The binder covers a mostly helical face of an anti-sigma factor antagonist from Sphaerisporangium. Aromatic side chains sit at one side of this surface, small and aliphatic ones fill the middle, and a cluster of arginines lines the other side. The binder is a 64-residue miniprotein that lays two helices across it.

Target sequence: MGHSLHRPAEKLLGGKGCTSMPASQHGPHVEIRVERLEHCTVLRVLGELDFQGTPMFYAHIDGAWASDQGGPRLVIDLHEMRFCDSAGLGALVYAFNQVTSAKGRLLLAAVPVHLRRRMRISGLERHLESRETVEQAVNELCEP

Starting binder: MKKEIEILRKIINYLFEVPQKIMKRLMSSGSGSSSKKAEEAYKLFAKLADKVFDEIEELDEKQQ

Predicted complex (target, then binder):
Amino acid sequence: MGHSLHRPAEKLLGGKGCTSMPASQHGPHVEIRVERLEHCTVLRVLGELDFQGTPMFYAHIDGAWASDQGGPRLVIDLHEMRFCDSAGLGALVYAFNQVTSAKGRLLLAAVPVHLRRRMRISGLERHLESRETVEQAVNELCEP
Amino acid sequence: MKKEIEILRKIINYLFEVPQKIMKRLMSSGSGSSSKKAEEAYKLFAKLADKVFDEIEELDEKQQ
């Protein structure tokens, strides 16, 4: 795999970021955990959002399992994401477009600093809204 | 310059979409027989996008 990472403690992103110590020692390259709450869904990304990881991520987004009372309400929790290349960022943009097209709302949570910087310089920050913690995003988005 | 950054932003947005569309197509059609070549192409586009990001970051930092 060409997904070797350096400086896992800094969560270096930008397509070349990698970690030498994956969050799961012998788990899958990426894991998507879905937690359905009363008014929203939390989608937690663990591992690497790249060529091997994005198919699973796309499948969960296409599954559309947010609340149905007004369109999907989705929190994407990134605090255990160890790597995200530029195509992974594109997958987050895809999620935003799908949720917005369904008249829902998307918040990112715990976005690594390097990825947030790329979101800012590419102009995506205005669309990919984020909160510092999962709890902040859930409290904001999952209240009626 | 701001115009150069805006052009690079448009390029980066297109570079986001190519790997996404390739992957979505492969997932929906079930044509994964050349998945190794698709992976190599995906990585090439992702790496190109990363290089464009690096250029934008350098230009943005110099104007900060």

Every structure here is computed, and every verdict on binding is a prediction rather than a measurement. Each mutant is built from, and compared with, the working design, meaning the best binder up to that point.

What happens when the binder's Glu57, on helix 2, goes to Asp? The swap is predicted to destabilize the complex. Glu57 forms a salt bridge with the target's Arg117 and lies against its Ile121, while the mutant has no reliable placement. Asp keeps the charge but is one carbon shorter, so reach may matter here.

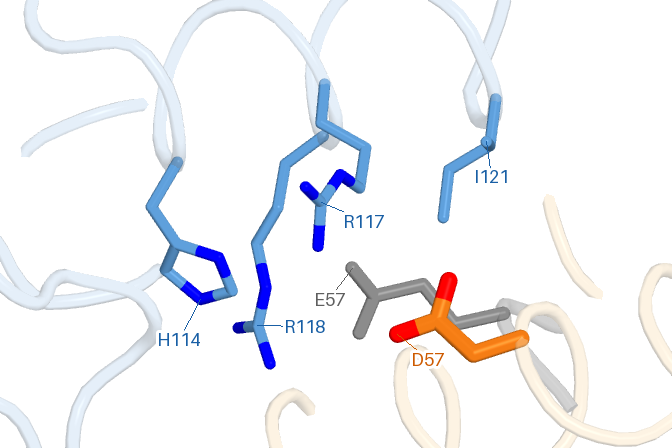
Glu57 to Asp, overlaid on the earlier pose near target His114, Arg117, Arg118 and Ile121, with the old side chain gray, the new one orange and the target blue. Dashes in these pictures mark polar contacts in a single prediction; the text follows the consensus of the predictions, so the two can differ.

How about Arg9 to Tyr, Glu39 to Phe and Glu57 to Gln together? The prediction is a strongly destabilized complex. In the working design, Arg9 hydrogen-bonds to the backbone of target Ile121, Glu39 touches target Phe51, and Glu57 pairs with target Arg117. All three charges disappear and the binding mode becomes uncertain, so no single swap can be blamed.

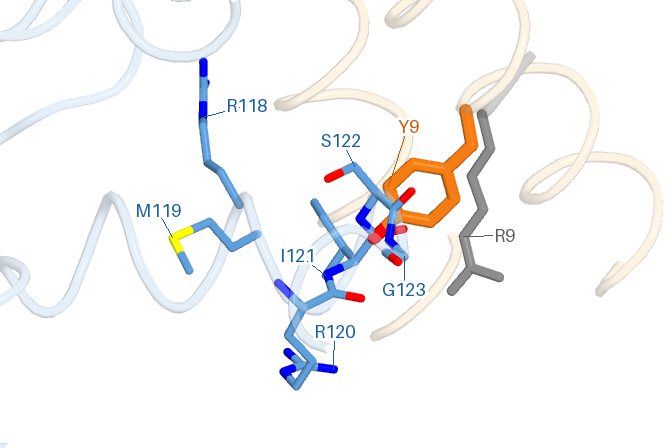
Arg9 to Tyr, overlaid on the earlier pose beside target Arg118 through Gly123.

What does Gln20 to Val do on helix 1? It is predicted to destabilize the complex. Gln20 rests against the target's Tyr58 and Tyr94, and the mutant cannot be placed with confidence. Valine is shorter, branches close to the backbone and has no polar tip, so it may be a poor partner for those tyrosines.

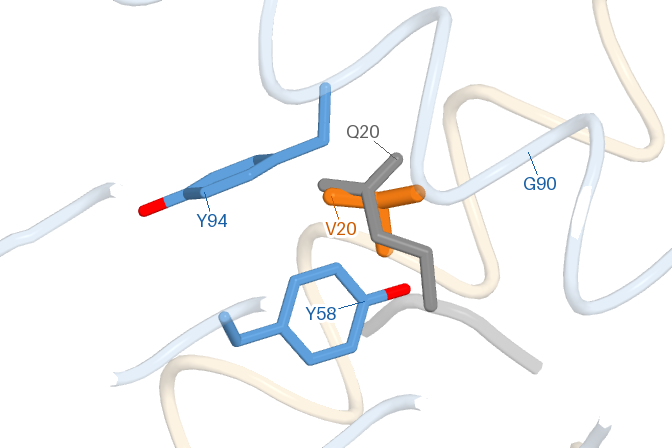
Gln20 to Val, with target Tyr58, Gly90 and Tyr94.

And Gln20 to Ala, paired with Met27 to Val? This too should destabilize the complex, according to the prediction. Along with Gln20's tyrosine contacts, the pair disturbs the spot where Met27 meets target Pro55, Tyr58 and Ala59. No dependable pose emerges. Both replacements are smaller and might leave gaps, but their effects cannot be separated.

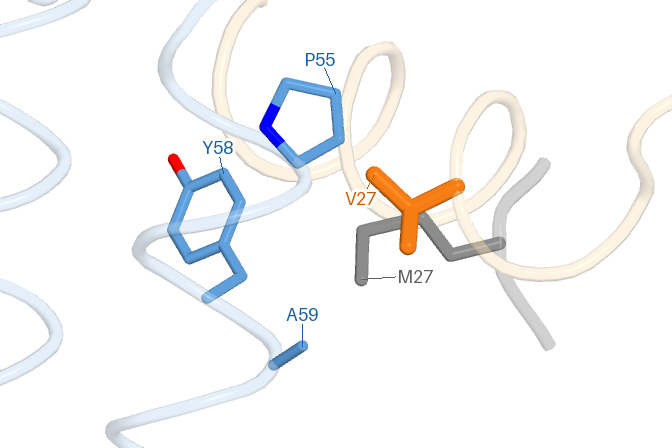
Met27 to Val, overlaid on the earlier pose with target Pro55, Tyr58 and Ala59.

What comes of swapping Phe16, on helix 1, to Leu? The mutant is predicted to stabilize the complex greatly, and it becomes the working design. Leucine keeps the ring's contacts with target Ser86, Leu89 and Gly90, giving up Leu124. Elsewhere, binder Lys43 reaches target Phe51 as Met23 and Glu39 leave it, and binder Ala46 meets target Ala87. A smaller hydrophobic residue may let the helices settle more comfortably over the middle of the site.

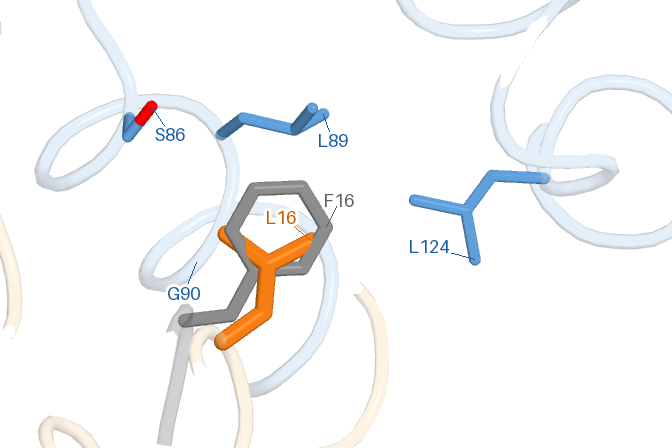
Phe16 to Leu, with target Ser86, Leu89, Gly90 and Leu124.

Does Glu61 to Asp, near the end of helix 2, make a difference? Predicted stability is about the same, and the swap is not kept. Either acid forms a salt bridge with target Arg117, which suggests that length is flexible here. Binder Lys24 gains polar links to target Asp62 and Tyr94, without a clear benefit.

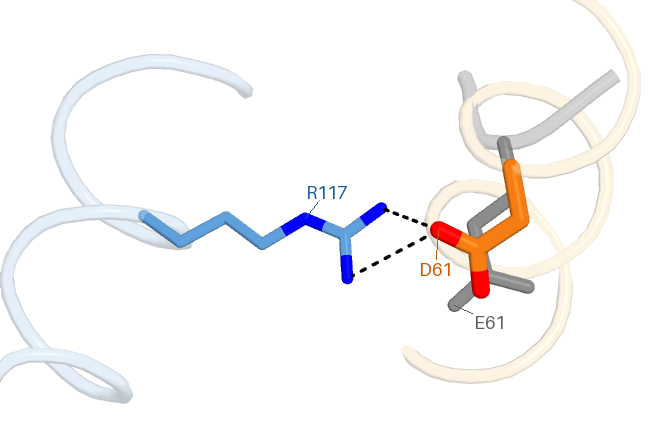
Glu61 to Asp, with target Arg117.

What if Ala49 on helix 2 becomes Gln? A large destabilization of the complex is predicted. Alanine only grazes target Ser86, and the glutamine mutant finds no convincing pose. There may be no room for a longer side chain where the helix passes the target, so a light contact need not mean a free position.

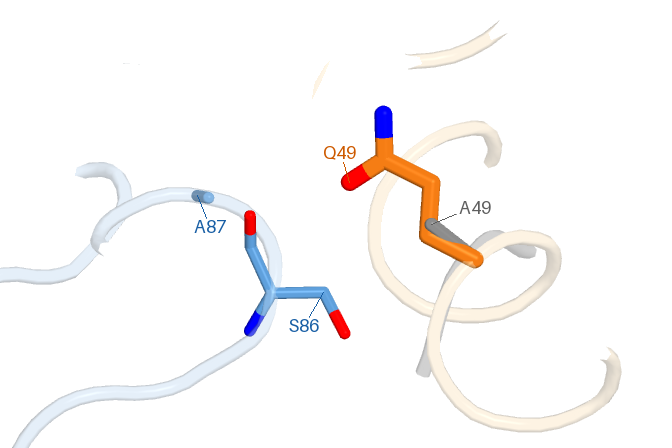
Ala49 to Gln, with target Ser86 and Ala87.

How does the binder fare with Lys24 to Asp, Tyr42 to Glu and Glu61 to Met? The trio is predicted to destabilize the complex severely. Position 24 loses touch with target Tyr94, and position 61 gives up its salt bridge to target Arg117. Glu42 still meets target Phe51 but lacks the tyrosine's hydrogen bond to target Thr54. Binder Met23 also slips off target Pro55 and Tyr58. The damage could come from any of these losses.

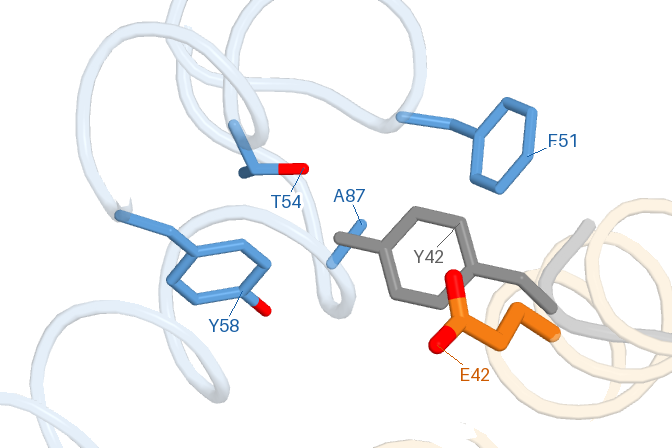
Tyr42 to Glu, with target Phe51, Thr54, Tyr58 and Ala87.

What about Lys24 to Phe with Lys43 to Ala? The complex comes out destabilized in the prediction. Ala43 still touches target Phe51, as lysine does, but Phe24 makes no lasting contact where Lys24 leans on target Tyr94. That makes position 24 the likelier cause, though neither swap is tested alone.

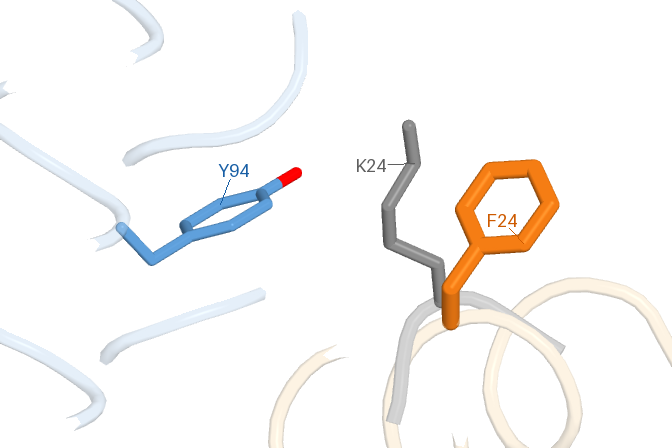
Lys24 to Phe, with target Tyr94.

Where do Asp50 to Glu, Ile56 to Leu and Glu61 to Asp lead? Together they are predicted to stabilize the complex, and all three are carried forward. Glu50 retains hydrogen bonds to target Ser86 and a salt bridge to target Arg118, while still sitting near the like charge of target Asp85. Leu56 takes over the contact with target Ile121, and Asp61 holds target Arg117. Since Asp61 alone changes little, the gain probably involves the other two, but the contacts do not explain it.

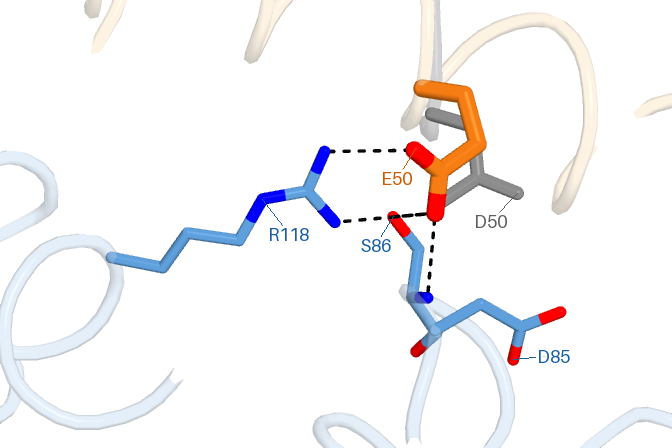
Asp50 to Glu, with target Asp85, Ser86 and Arg118.

What is the effect of Glu50 to Arg plus Phe53 to Ile? They are predicted to destabilize the complex sharply, leaving its arrangement uncertain. Arginine puts a positive charge where Glu50 pairs with target Arg118. Isoleucine, branched near the backbone, replaces a ring nestled among target Leu89, Arg118, Ile121 and Ser122. Charge repulsion and an awkward shape are both plausible causes.

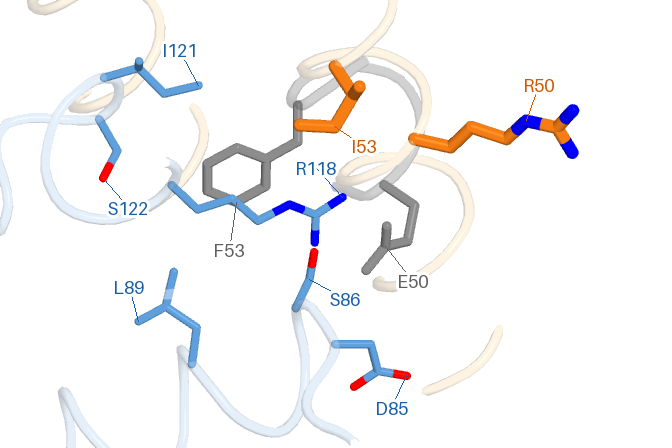
Phe53 to Ile and Glu50 to Arg, overlaid on the earlier pose with target Asp85, Ser86, Leu89, Arg118, Ile121 and Ser122.

Does it matter if Lys43 becomes Arg? The swap is predicted to leave stability essentially unchanged, so lysine stays. Both long, positively charged side chains rest on target Phe51, and the larger head of arginine finds no additional partner.

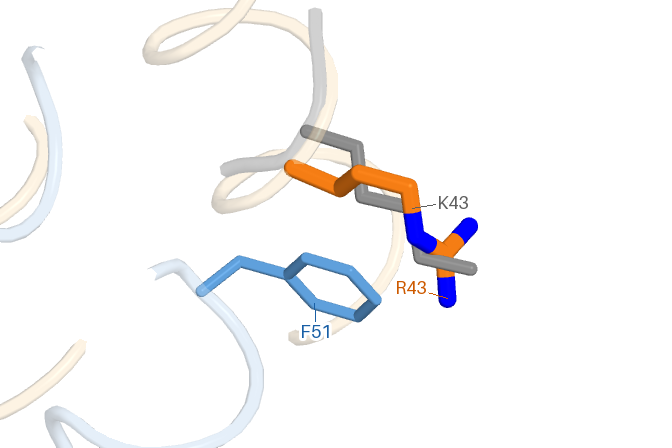
Lys43 to Arg, with target Phe51.

How does Met27 to Leu turn out? It is predicted to stabilize the complex and joins the working design. Methionine touches target Tyr58 and Ala59 at this stage, whereas leucine touches only Tyr58, so added contacts are not the explanation. Leucine may help by being less flexible than methionine while suiting a helix better than the valine tried earlier.

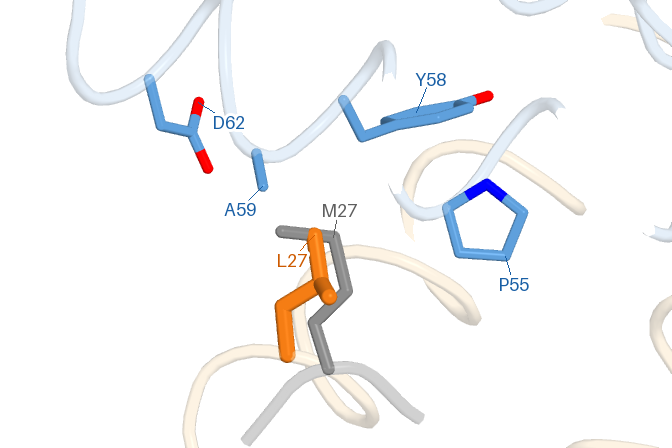
Met27 to Leu, with target Pro55, Tyr58, Ala59 and Asp62.

What follows from Gln20 to Ile, Ser28 to Lys and Ser34 to Val? The set is predicted to destabilize the complex. Gln20 now hydrogen-bonds to target Asn97 and the backbone of Gly90, and lies against Tyr58, Val93 and Tyr94. Isoleucine touches only Tyr58 and Gly90, and binder Met23 and Leu27 lose Tyr58. Positions 28 and 34 have no stable target contact before or after, so suspicion falls on position 20, in line with the valine result.

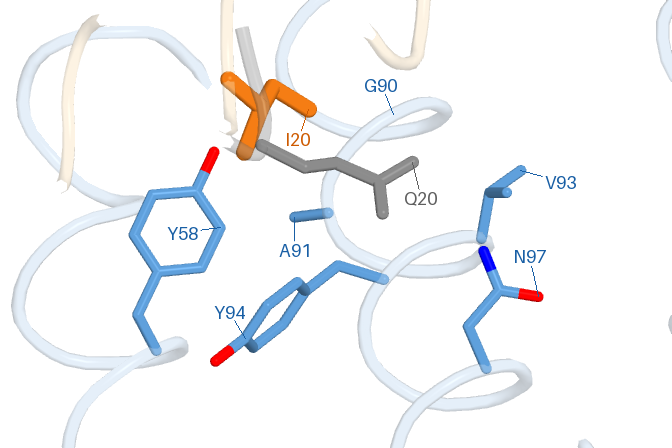
Gln20 to Ile, with target Tyr58, Gly90, Val93, Tyr94 and Asn97.

And if Pro19 goes to Ala while Phe53 goes to Leu? The prediction has this pair stabilizing the complex, and both swaps are kept. Pro19 just brushes target Tyr58 and Ala19 makes no persistent contact, but removing a proline may steady helix 1. Leu53 keeps target Ser86, Leu89 and Arg118 while releasing Ile121 and Ser122. Binder Asp54 gains a salt bridge to target Arg118, though Gln20 loses its bond to target Asn97. Either swap could be responsible.

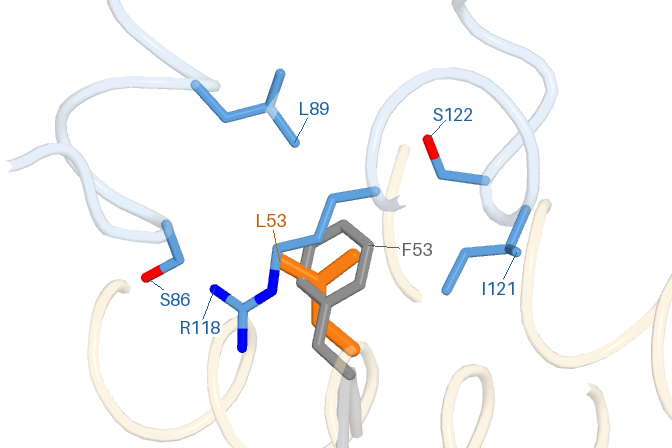
Phe53 to Leu, with target Ser86, Leu89, Arg118, Ile121 and Ser122.

What do Lys24 to Leu and Glu50 to Asn do together? They are predicted to destabilize the complex heavily, and no trustworthy pose remains. Leucine cannot make Lys24's salt bridge to target Asp62 or its hydrogen bond to target Tyr94. Asparagine lacks the charge that ties Glu50 to target Arg118. Polar links on both helices are removed at once, so their shares are unknown.

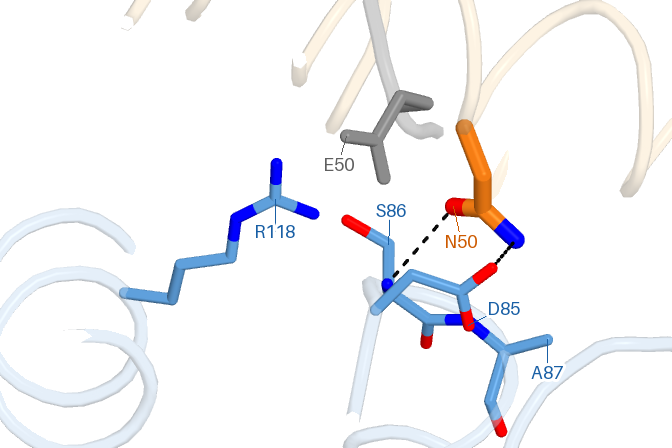
Glu50 to Asn, with target Asp85, Ser86, Ala87 and Arg118.

How does helix 2 respond to Tyr42 to Leu, Glu57 to Ser and Asp61 to Tyr? The predicted complex is greatly destabilized. Before the swaps, Tyr42 engages target Phe51 and Thr54, Glu57 bonds to target His114 and Arg118, and Asp61 pairs with target Arg117. The mutant's placement is unresolved. Stripping two acids from beside the arginines is a likely cost, and losing the tyrosine may add to it.

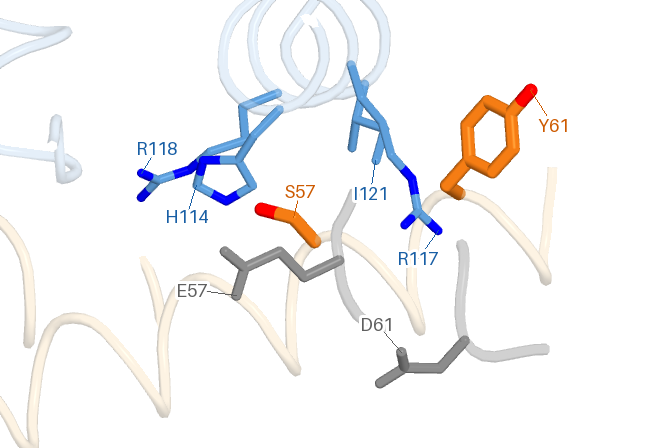
Glu57 to Ser and Asp61 to Tyr, with target His114, Arg117, Arg118 and Ile121.

What changes when the binder's Asp54 becomes Asn? Predicted stability hardly moves, and Asp54 is retained. Its salt bridge with target Arg118 turns into a hydrogen bond. Binder Glu50 and Glu57 also pair with that arginine, which may make this charge dispensable.

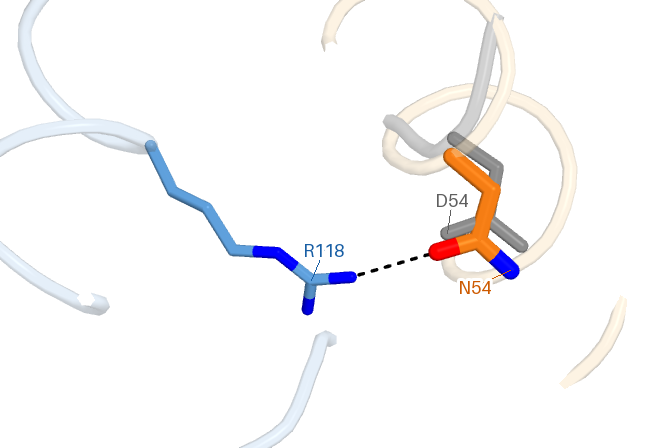
Asp54 to Asn, with target Arg118.

What does Lys24 to Gln do on its own? It is predicted neither to stabilize nor to destabilize the complex appreciably, and is not adopted. Glutamine drops the salt bridge to target Asp62 but still lies against target Tyr94 and hydrogen-bonds to it. Together with the Asp, Phe and Leu mutants, this suggests that a long, polar side chain matters more here than positive charge.

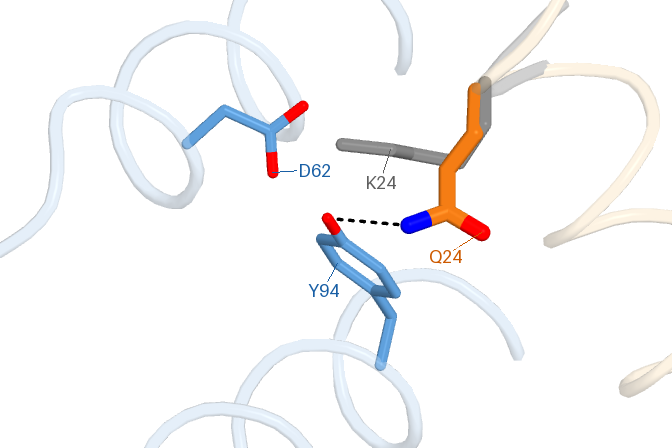
Lys24 to Gln, with target Asp62 and Tyr94.

The best design overall carries Phe16 to Leu, Pro19 to Ala, Met27 to Leu, Asp50 to Glu, Phe53 to Leu, Ile56 to Leu and Glu61 to Asp. It is predicted to form a far more stable complex than the starting binder, with a confidently modelled interface.

Final binder: MKKEIEILRKIINYLLEVAQKIMKRLLSSGSGSSSKKAEEAYKLFAKLAEKVLDELEELDDKQQ

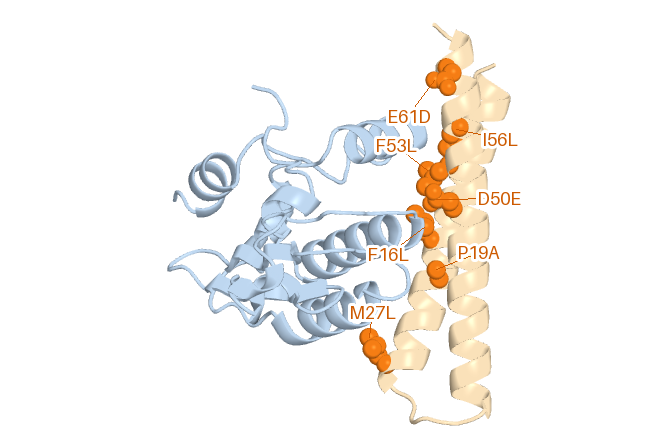
The whole final complex, with the target pale blue, the binder pale orange and the side chains that differ from the start as orange spheres.

So what does this target want from a binder? In the middle of the site, the predictions favor moderately sized hydrophobic residues. Leucine at binder position 16, over target Leu89 and Gly90, is the clearest case. Leucines at 53 and 56 fit the pattern, though both arrive with other swaps, and the small Ala49 should stay small near target Ser86.

On the aromatic side, the predictions favor binder Leu27 against target Tyr58, and long polar residues at the tyrosines: Gln at 20 and Lys or Gln at 24. Binder Tyr42 holds target Phe51 and Thr54, while Arg9 bonds to the target's backbone at the opposite edge. Neither is tested alone.

Facing the target's arginines, the predictions favor acids at binder positions 50, 57, 60 and 61, though 60 is never varied. Position 57 seems to need the reach of Glu, 61 accepts either acid, and 54 can be neutral Asn. They argue against short or hydrophobic replacements at 20 and 24, added bulk at 49, and combinations that remove or reverse the charges at 50, 57 and 61.